# Fitting a minibinder to an arginine-rich HEAT repeat surface

One arginine stands out on our target, a HEAT repeat domain-containing protein from Spiralia. It meets two helices of a 77-residue minibinder and hydrogen-bonds to the loop between them. All structures and binding outcomes here come from computation, not experiment.

Target sequence: MKLKRAQRREPSPENVRPSELPVRQALSLASQTEDIEVVLDLTRHPSPEVRQRALREMCPCRVKTDLSAFWQRVLEMKDDPEARVRQQVAHTLCDGAPNHMEHEVVEVLREFNRDADATVRRMVHKALVSYDRTGRWNVL

Starting binder: MRIFKALNDPEAFEREKKKFTKYIKKKIEEEDLSDEEVIDLLDGIRMMKRMSAMKEPSPKFKKEFEEKVEKALEILK

The two are predicted to dock like this:
């Protein structure tokens, strides 16, 4: 009896998840994809450049539609270890986060106002001042 | 640059956008480019897509478009 006969098959290159692609291929895919599920998987890539690109490439017109899974993922990424990714999260939230998510968005912006990265703090300070005066945070 | 001359002709711009995009994808596959160079090339493609989708781009956007596309073209030589 062969003990290794039941080994799982290795996935073929065509079945590799976007988050498992080499950096260059993942960057190219992020720049071309129109599939939100591919974008969401790319936001989990080990490369911060890929995670940032996945958010950056979302069209403002698409992100202003009700893409609940996308916006929930953006909120989750507030804790990304890389400052460049958190900078992109702040930009994305301020550019198009839907009004019905106001409480969650503002809470993230207040956390970012205390972020270790000066650029993150600077980006959200303007939005929070606007929000406290007018109720609008999308001023970036 | 043929890209900048095509801005007033949507059909010509689409042809230039497709050529630019195809050439960049080929260069990324064939050349030993740095990750920074790849990022700058992809930013150029993004700017072409954004310009193609806009009916009346602002002067600020036009300046950004020109800067990013020129940066990509410099990498391509």
């Amino acid at each position: 009896m062969k003990l290794k006969r039941a080994q799982r098959r290795e996935p073929s290159p065509e079945n590799v998840r976007p988050s498992e692609l080499p950096v260059r291929q993942a960057l190219s895919l992020a720049s071309q994809t129109e599939d939100i599920e591919v974008v969401l998987d790319l936001t989990r890539h080990p490369s911060p450049e890929v995670r940032q690109r996945a958010l950056r490439e979302m069209c403002p017109c698409r992100v202003k539609t009700d893409l609940s899974a996308f916006w929930q993922r953006v909120l989750e990424m507030k804790d990304d270890p890389e400052a460049r990714v958190r900078q992109q999260v702040a930009h994305t939230l301020c550019d198009g986060a839907p009004n019905h998510m106001e409480h969650e968005v503002v809470e993230v912006l207040r956390e970012f106002n205390r972020d270790a990265d000066a650029t993150v703090r600077r980006m959200v300070h303007k939005a929070l001042v606007s929000y406290d005066r007018t109720g609008r945070w999308n001023v970036l | 640059m043929r890209i900048f001359k095509a801005l007033n002709d949507p059909e010509a711009f689409e042809r230039e956008k497709k050529k630019f995009t195809k050439y960049i994808k080929k260069k990324i596959e064939e050349e030993d480019l740095s990750d920074e160079e790849v990022i700058d090339l992809l930013d150029g493609i993004r700017m072409m897509k954004r310009m193609s989708a806009m009916k009346e781009p602002s002067p600020k956007f036009k300046k950004e478009f020109e800067e990013k596309v020129e940066k990509a073209l410099e990498i391509l030589k």

That arginine is the target's Arg24. Beyond it, the target presents Leu27, Ser28, Ser31 and Gln32, then a charged patch of Glu49, Arg53, Arg56 and Glu57. Each round mutates the best binder so far, called the reference.

## Helix 3 and the target's helical face

Round 1 combines Arg46Leu and Glu64Arg. Binder Arg46 lies against target Arg56 and Glu57, hydrogen-bonding to the former's backbone, while binder Glu64 has no lasting contact. The pair seems to help predicted binding and becomes the reference. Leu46 still touches target Arg56, binder Arg50 takes over the hydrogen bond, and Arg64 stays off the interface. Easing repulsion at position 46 may explain the gain, though neither mutation is tested alone.

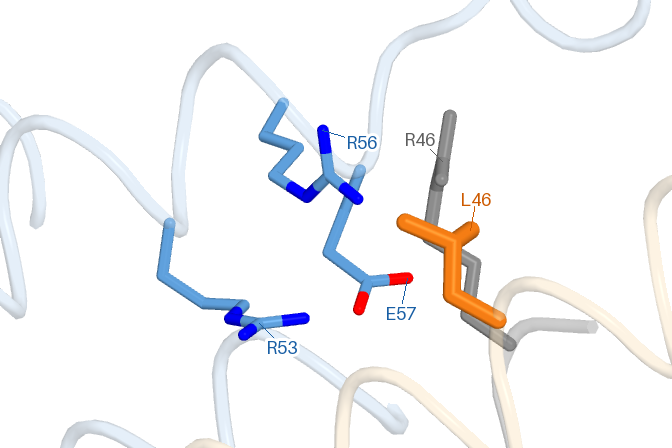
Arg46Leu beside target Arg53, Arg56 and Glu57, with the old side chain gray, the new one orange and target residues blue. Each close-up shows one of several predicted models, with close polar atoms joined by dashes; some don't hold up in repeat predictions, and the text doesn't count them.

Round 2 makes Leu42Val, at a leucine resting on target Leu27 and Ser31. Predicted binding drops sharply, and no reliable complex emerges. Valine is probably too short to fill the same space, and leucine stays.

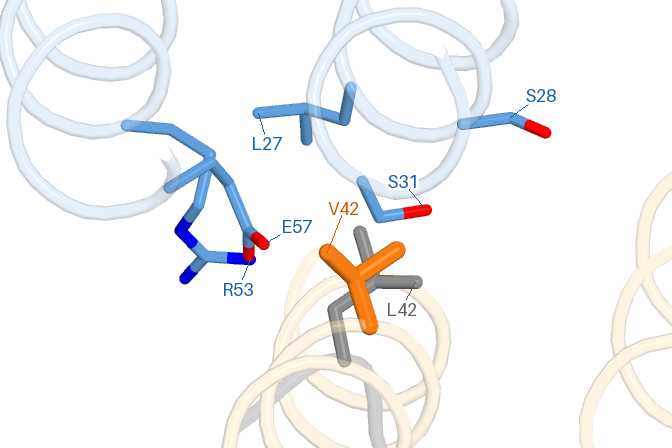
Leu42Val among target Leu27, Ser28 and Ser31.

Round 3 pairs Leu42Ile, at the same spot, with Asp35Trp, which replaces a salt bridge partner of target Arg24. In computed binding the variant trails far behind the reference and is set aside. Isoleucine's branching, tryptophan's bulk or the missing charge could each be responsible.

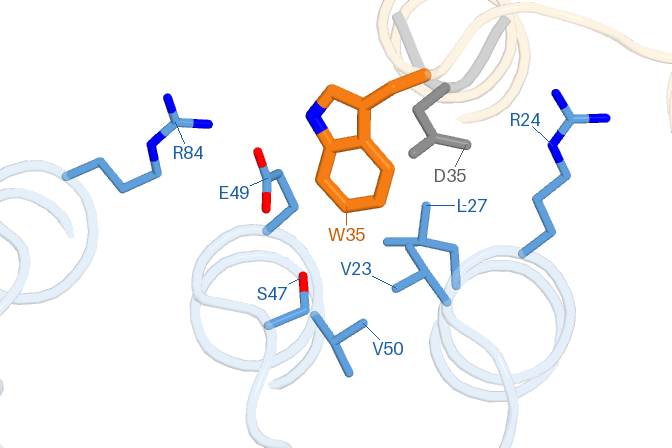
Asp35Trp laid onto the earlier design's pose, near target Val23, Arg24 and Glu49.

## The loop around the target's Arg24

Round 4 tries Leu33Tyr, in a loop residue whose backbone hydrogen-bonds to target Arg24. The mutation appears to help modelled binding and is carried forward. Tyrosine keeps the same backbone bond and adds no steady contact, so the contacts leave this gain unexplained.

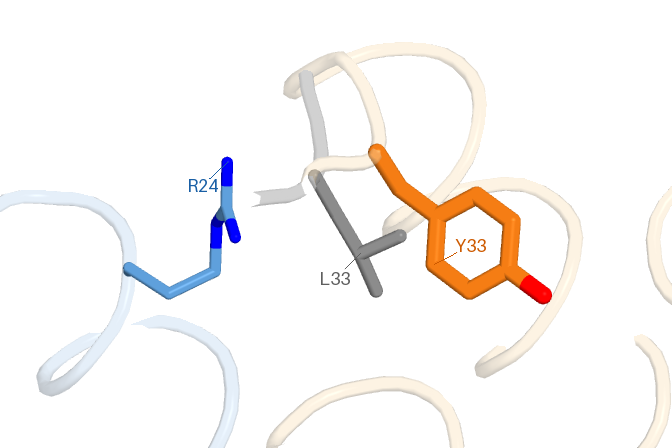
Leu33Tyr next to target Arg24.

Round 5 combines Ile28Asn and Asp43Ala. Binder Ile28 grazes target Arg24, while binder Asp43 forms salt bridges with target Arg53 and Arg56. Expected binding falls steeply, and the reference stands. Removing a carboxylate from beside those arginines is a plausible cause, although the more polar residue at position 28 may contribute.

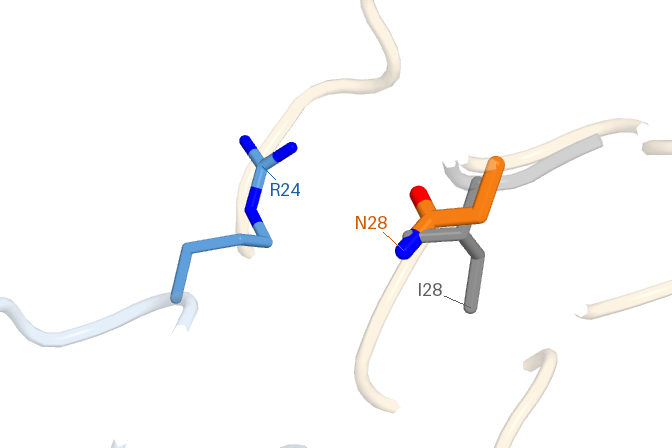
Ile28Asn overlaid on the earlier design's pose, with target Arg24.

Round 6 makes Ser34Trp, at a loop serine that only brushes target Arg24. The variant's predicted binding lags far behind, with no convincing placement on the target, so serine stays. The loop may be unable to hold its shape around so large a ring.

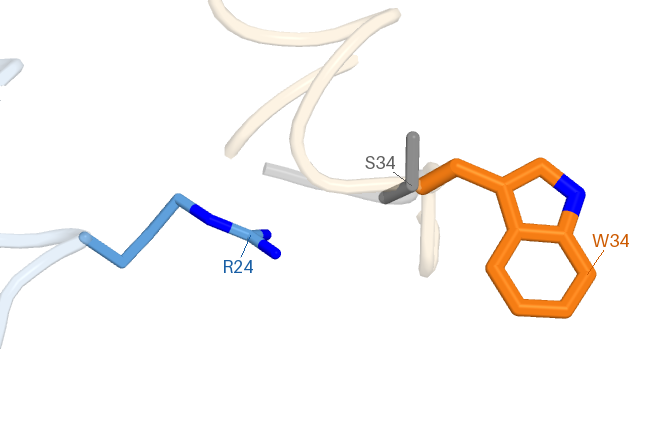
Ser34Trp placed on the earlier design's pose, beside target Arg24.

## Along helices 3 and 4

Round 7 brings Val38Leu and Leu46Lys. Binder Val38 sits against target Arg24, and binder Leu46 against target Arg56 and Glu57. The pair seems to hurt computed binding badly and is dropped. Lysine would restore a positive charge near target Arg56, which fits the reading of round 1, but a larger residue at position 38 could also crowd the interface.

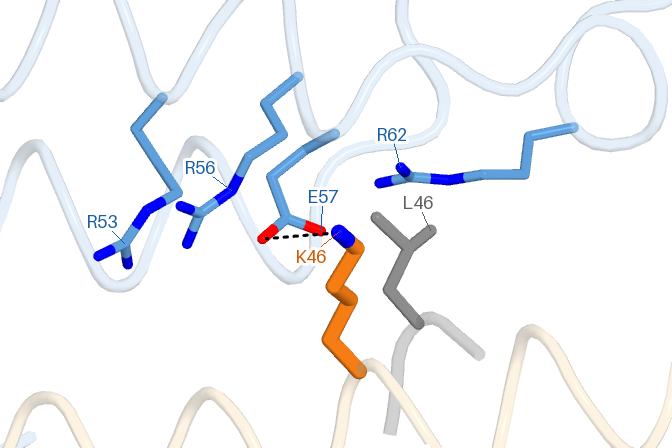
Leu46Lys facing target Arg53, Arg56, Glu57 and Arg62.

Round 8 tests Lys68Ile, on helix 4, where the lysine lies near the similarly charged target Arg56. Predicted binding stays about level, and the reference is unchanged. Isoleucine makes no lasting contact, and binder Lys49 no longer sits close to target Arg62. These like-charge pairings probably cost little, perhaps because flexible lysines can turn toward water.

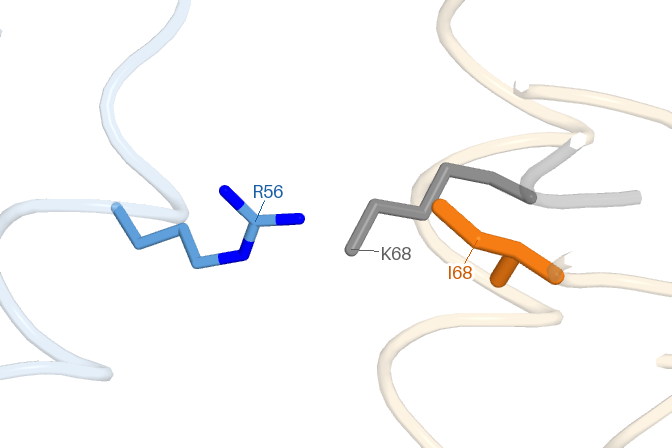
Lys68Ile with target Arg56.

Round 9 makes Leu42Trp, returning to the contact with target Leu27 and Ser31. Modelled binding falls far short of the reference, which keeps its leucine. Tryptophan finds no dependable fit. Taken with the valine result, this suggests that size and shape matter here as well as hydrophobicity.

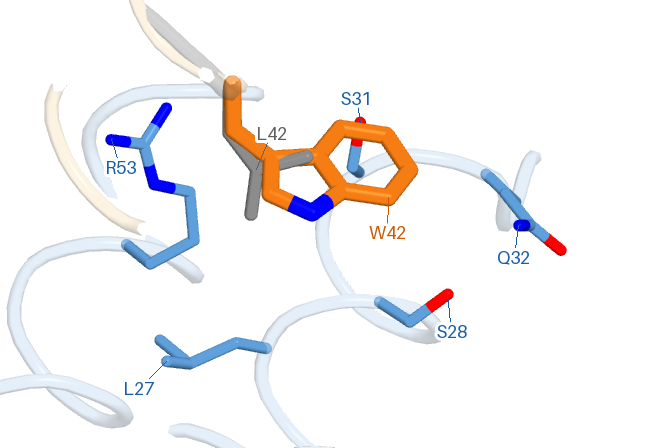
Leu42Trp laid onto the earlier design's pose, among target Leu27, Ser28, Ser31 and Gln32.

## Helix 2 and the polar patch

Round 10 introduces Lys25Phe, where the lysine leans on target Gln32. The change looks helpful for predicted binding and joins the reference. Phenylalanine keeps that contact and also reaches target Ser28, probably because a flat ring covers more of this surface than a flexible chain does.

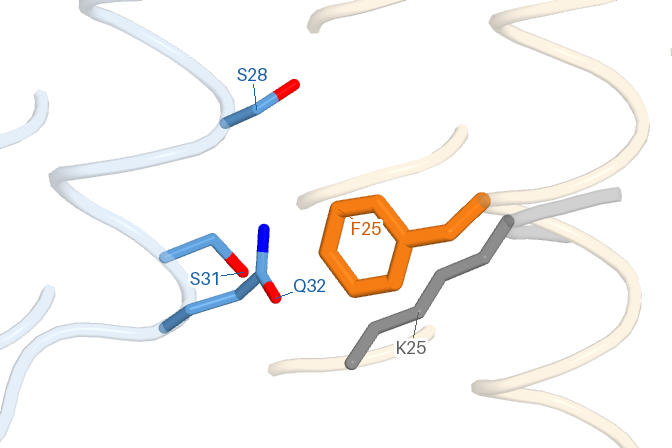
Lys25Phe against target Ser28, Ser31 and Gln32.

Round 11 combines Phe20Leu, at a position without steady target contact, and Phe25Tyr, at the ring touching target Ser28 and Gln32. Computed binding rises, and both are kept. Tyr25 lies against target Ser31 and Gln32 and hydrogen-bonds to that serine, while Leu20 remains off the interface. Target Arg24 gains hydrogen bonds to the backbone of binder Ile28 and Glu31 but loses its salt bridge to binder Asp35. The new hydroxyl is a tempting explanation, though its effect is not isolated.

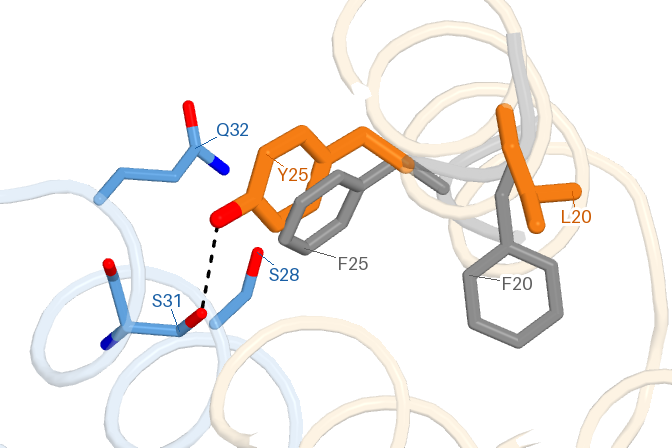
Phe25Tyr and Phe20Leu, with target Ser28, Ser31 and Gln32.

## Across from the target's Arg53 and Arg56

Round 12 makes Ile39Lys and Asp43Lys. Binder Ile39 touches target Leu27 and Glu49 and has a backbone hydrogen bond to target Arg53. Binder Asp43 pairs with target Arg53 and Arg56. The variant's expected binding trails the reference by a wide margin, and it is discarded. Reversing the charge likely turns attraction into repulsion, and losing isoleucine's packing may add to the cost.

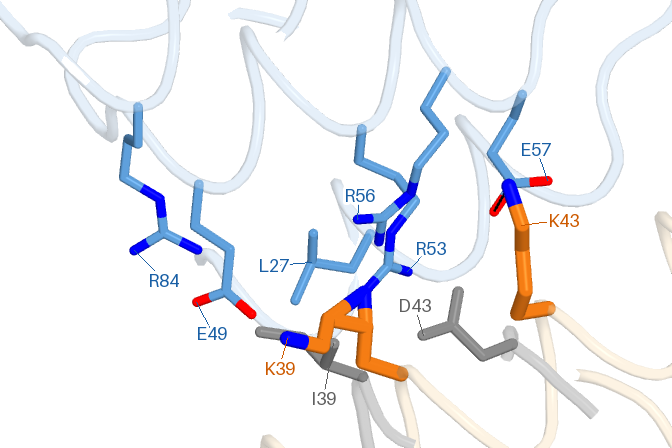
Ile39Lys and Asp43Lys opposite target Leu27, Glu49, Arg53 and Arg56.

Round 13 pairs Val38Arg with Arg50Leu. Binder Val38 now rests on target Leu27, and binder Arg50 sits near target Arg56. Together the mutations appear to hurt predicted binding severely, and neither is kept. A long, charged side chain may suit position 38 poorly, or Arg50 may matter despite its positive neighbor.

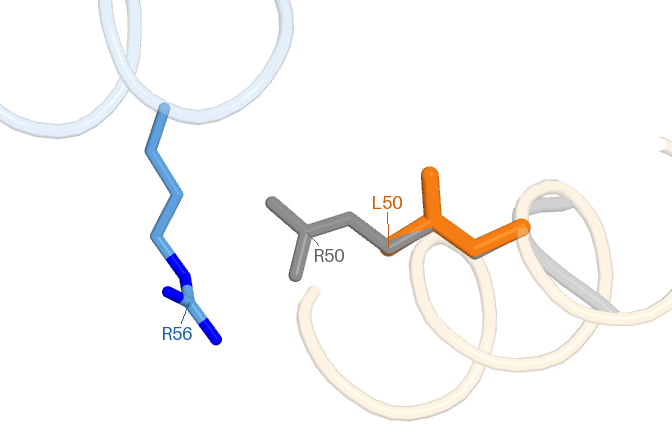
Arg50Leu overlaid on the earlier design's pose, near target Arg56.

Round 14 repeats Arg50Leu alongside Tyr25Ile, replacing the ring that contacts target Ser31 and Gln32. Modelled binding plunges, and the reference holds. Isoleucine offers neither a flat face nor a hydroxyl, which could explain the loss. However, Arg50Leu appears in this variant and the previous one, so it remains a suspect.

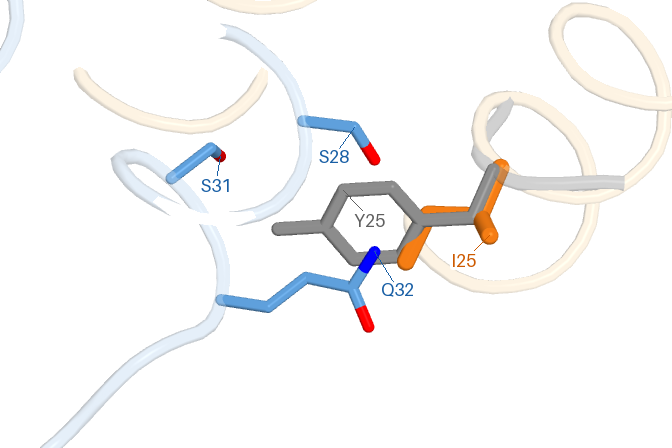
Tyr25Ile placed on the earlier design's pose, by target Ser28, Ser31 and Gln32.

## The loop and the start of helix 3

Round 15 tries Asp32Glu, at a loop residue in glancing contact with target Arg24. The variant's computed binding resembles that of the reference, so aspartate stays. Glutamate touches the arginine just as lightly, suggesting that extra length offers little here.

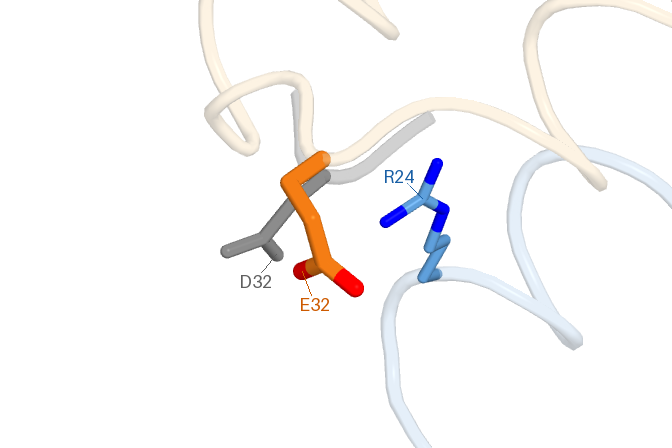
Asp32Glu beside target Arg24.

Round 16 makes Val38Ala, shortening the side chain that meets target Leu27. This seems not to matter for predicted binding, and valine is retained. Alanine touches target Arg24 instead. Binder Asp35 and Leu42 pick up target Val23 and Ser28 respectively, while binder Leu46 loses target Glu57. These small adjustments may offset the missing bulk.

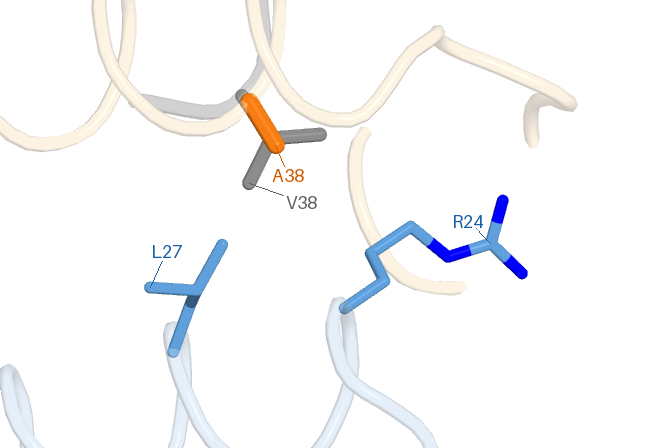
Val38Ala with target Arg24 and Leu27.

## The whole interface

The best design is the round 11 variant, carrying Phe20Leu, Lys25Tyr, Leu33Tyr, Arg46Leu and Glu64Arg. Its interface is modelled with confidence, and its predicted binding is far better than that of the start.

Final binder: MRIFKALNDPEAFEREKKKLTKYIYKKIEEEDYSDEEVIDLLDGILMMKRMSAMKEPSPKFKKRFEEKVEKALEILK

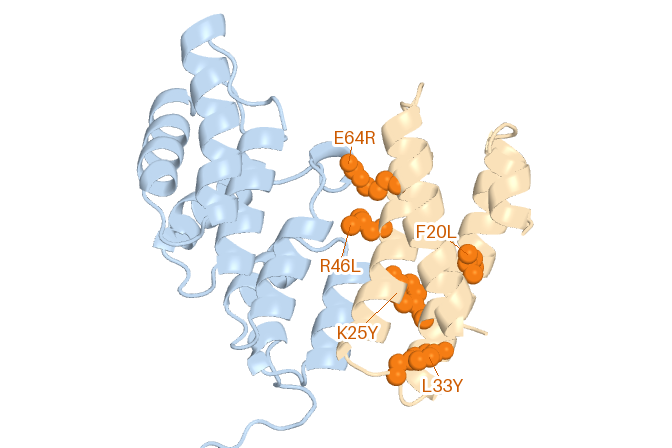
The final complex, with the target pale blue, the binder pale orange and side chains that differ from the start as orange spheres.

The predictions favor a binder whose helix 3 lays Val38, Ile39 and Leu42 over target Leu27. Leucine is the preferred residue among those tried at position 42, while position 38 accepts valine or alanine. Opposite target Arg53 and Arg56, the favored designs carry an acidic Asp43 and an uncharged Leu46, although that evidence comes from paired mutations. They also keep binder Lys49 in a salt bridge with target Glu57.

On helix 2, the predictions favor an aromatic ring at position 25, with tyrosine able to hydrogen-bond to target Ser31. In the loop they favor tyrosine at 33, serine over tryptophan at 34, and a backbone that accepts hydrogen bonds from target Arg24. They argue against resizing Leu42 and, more tentatively, against enlarging position 38, replacing Arg50 with leucine, or putting positive charge at binder positions 39, 43 and 46, across from the target's arginines.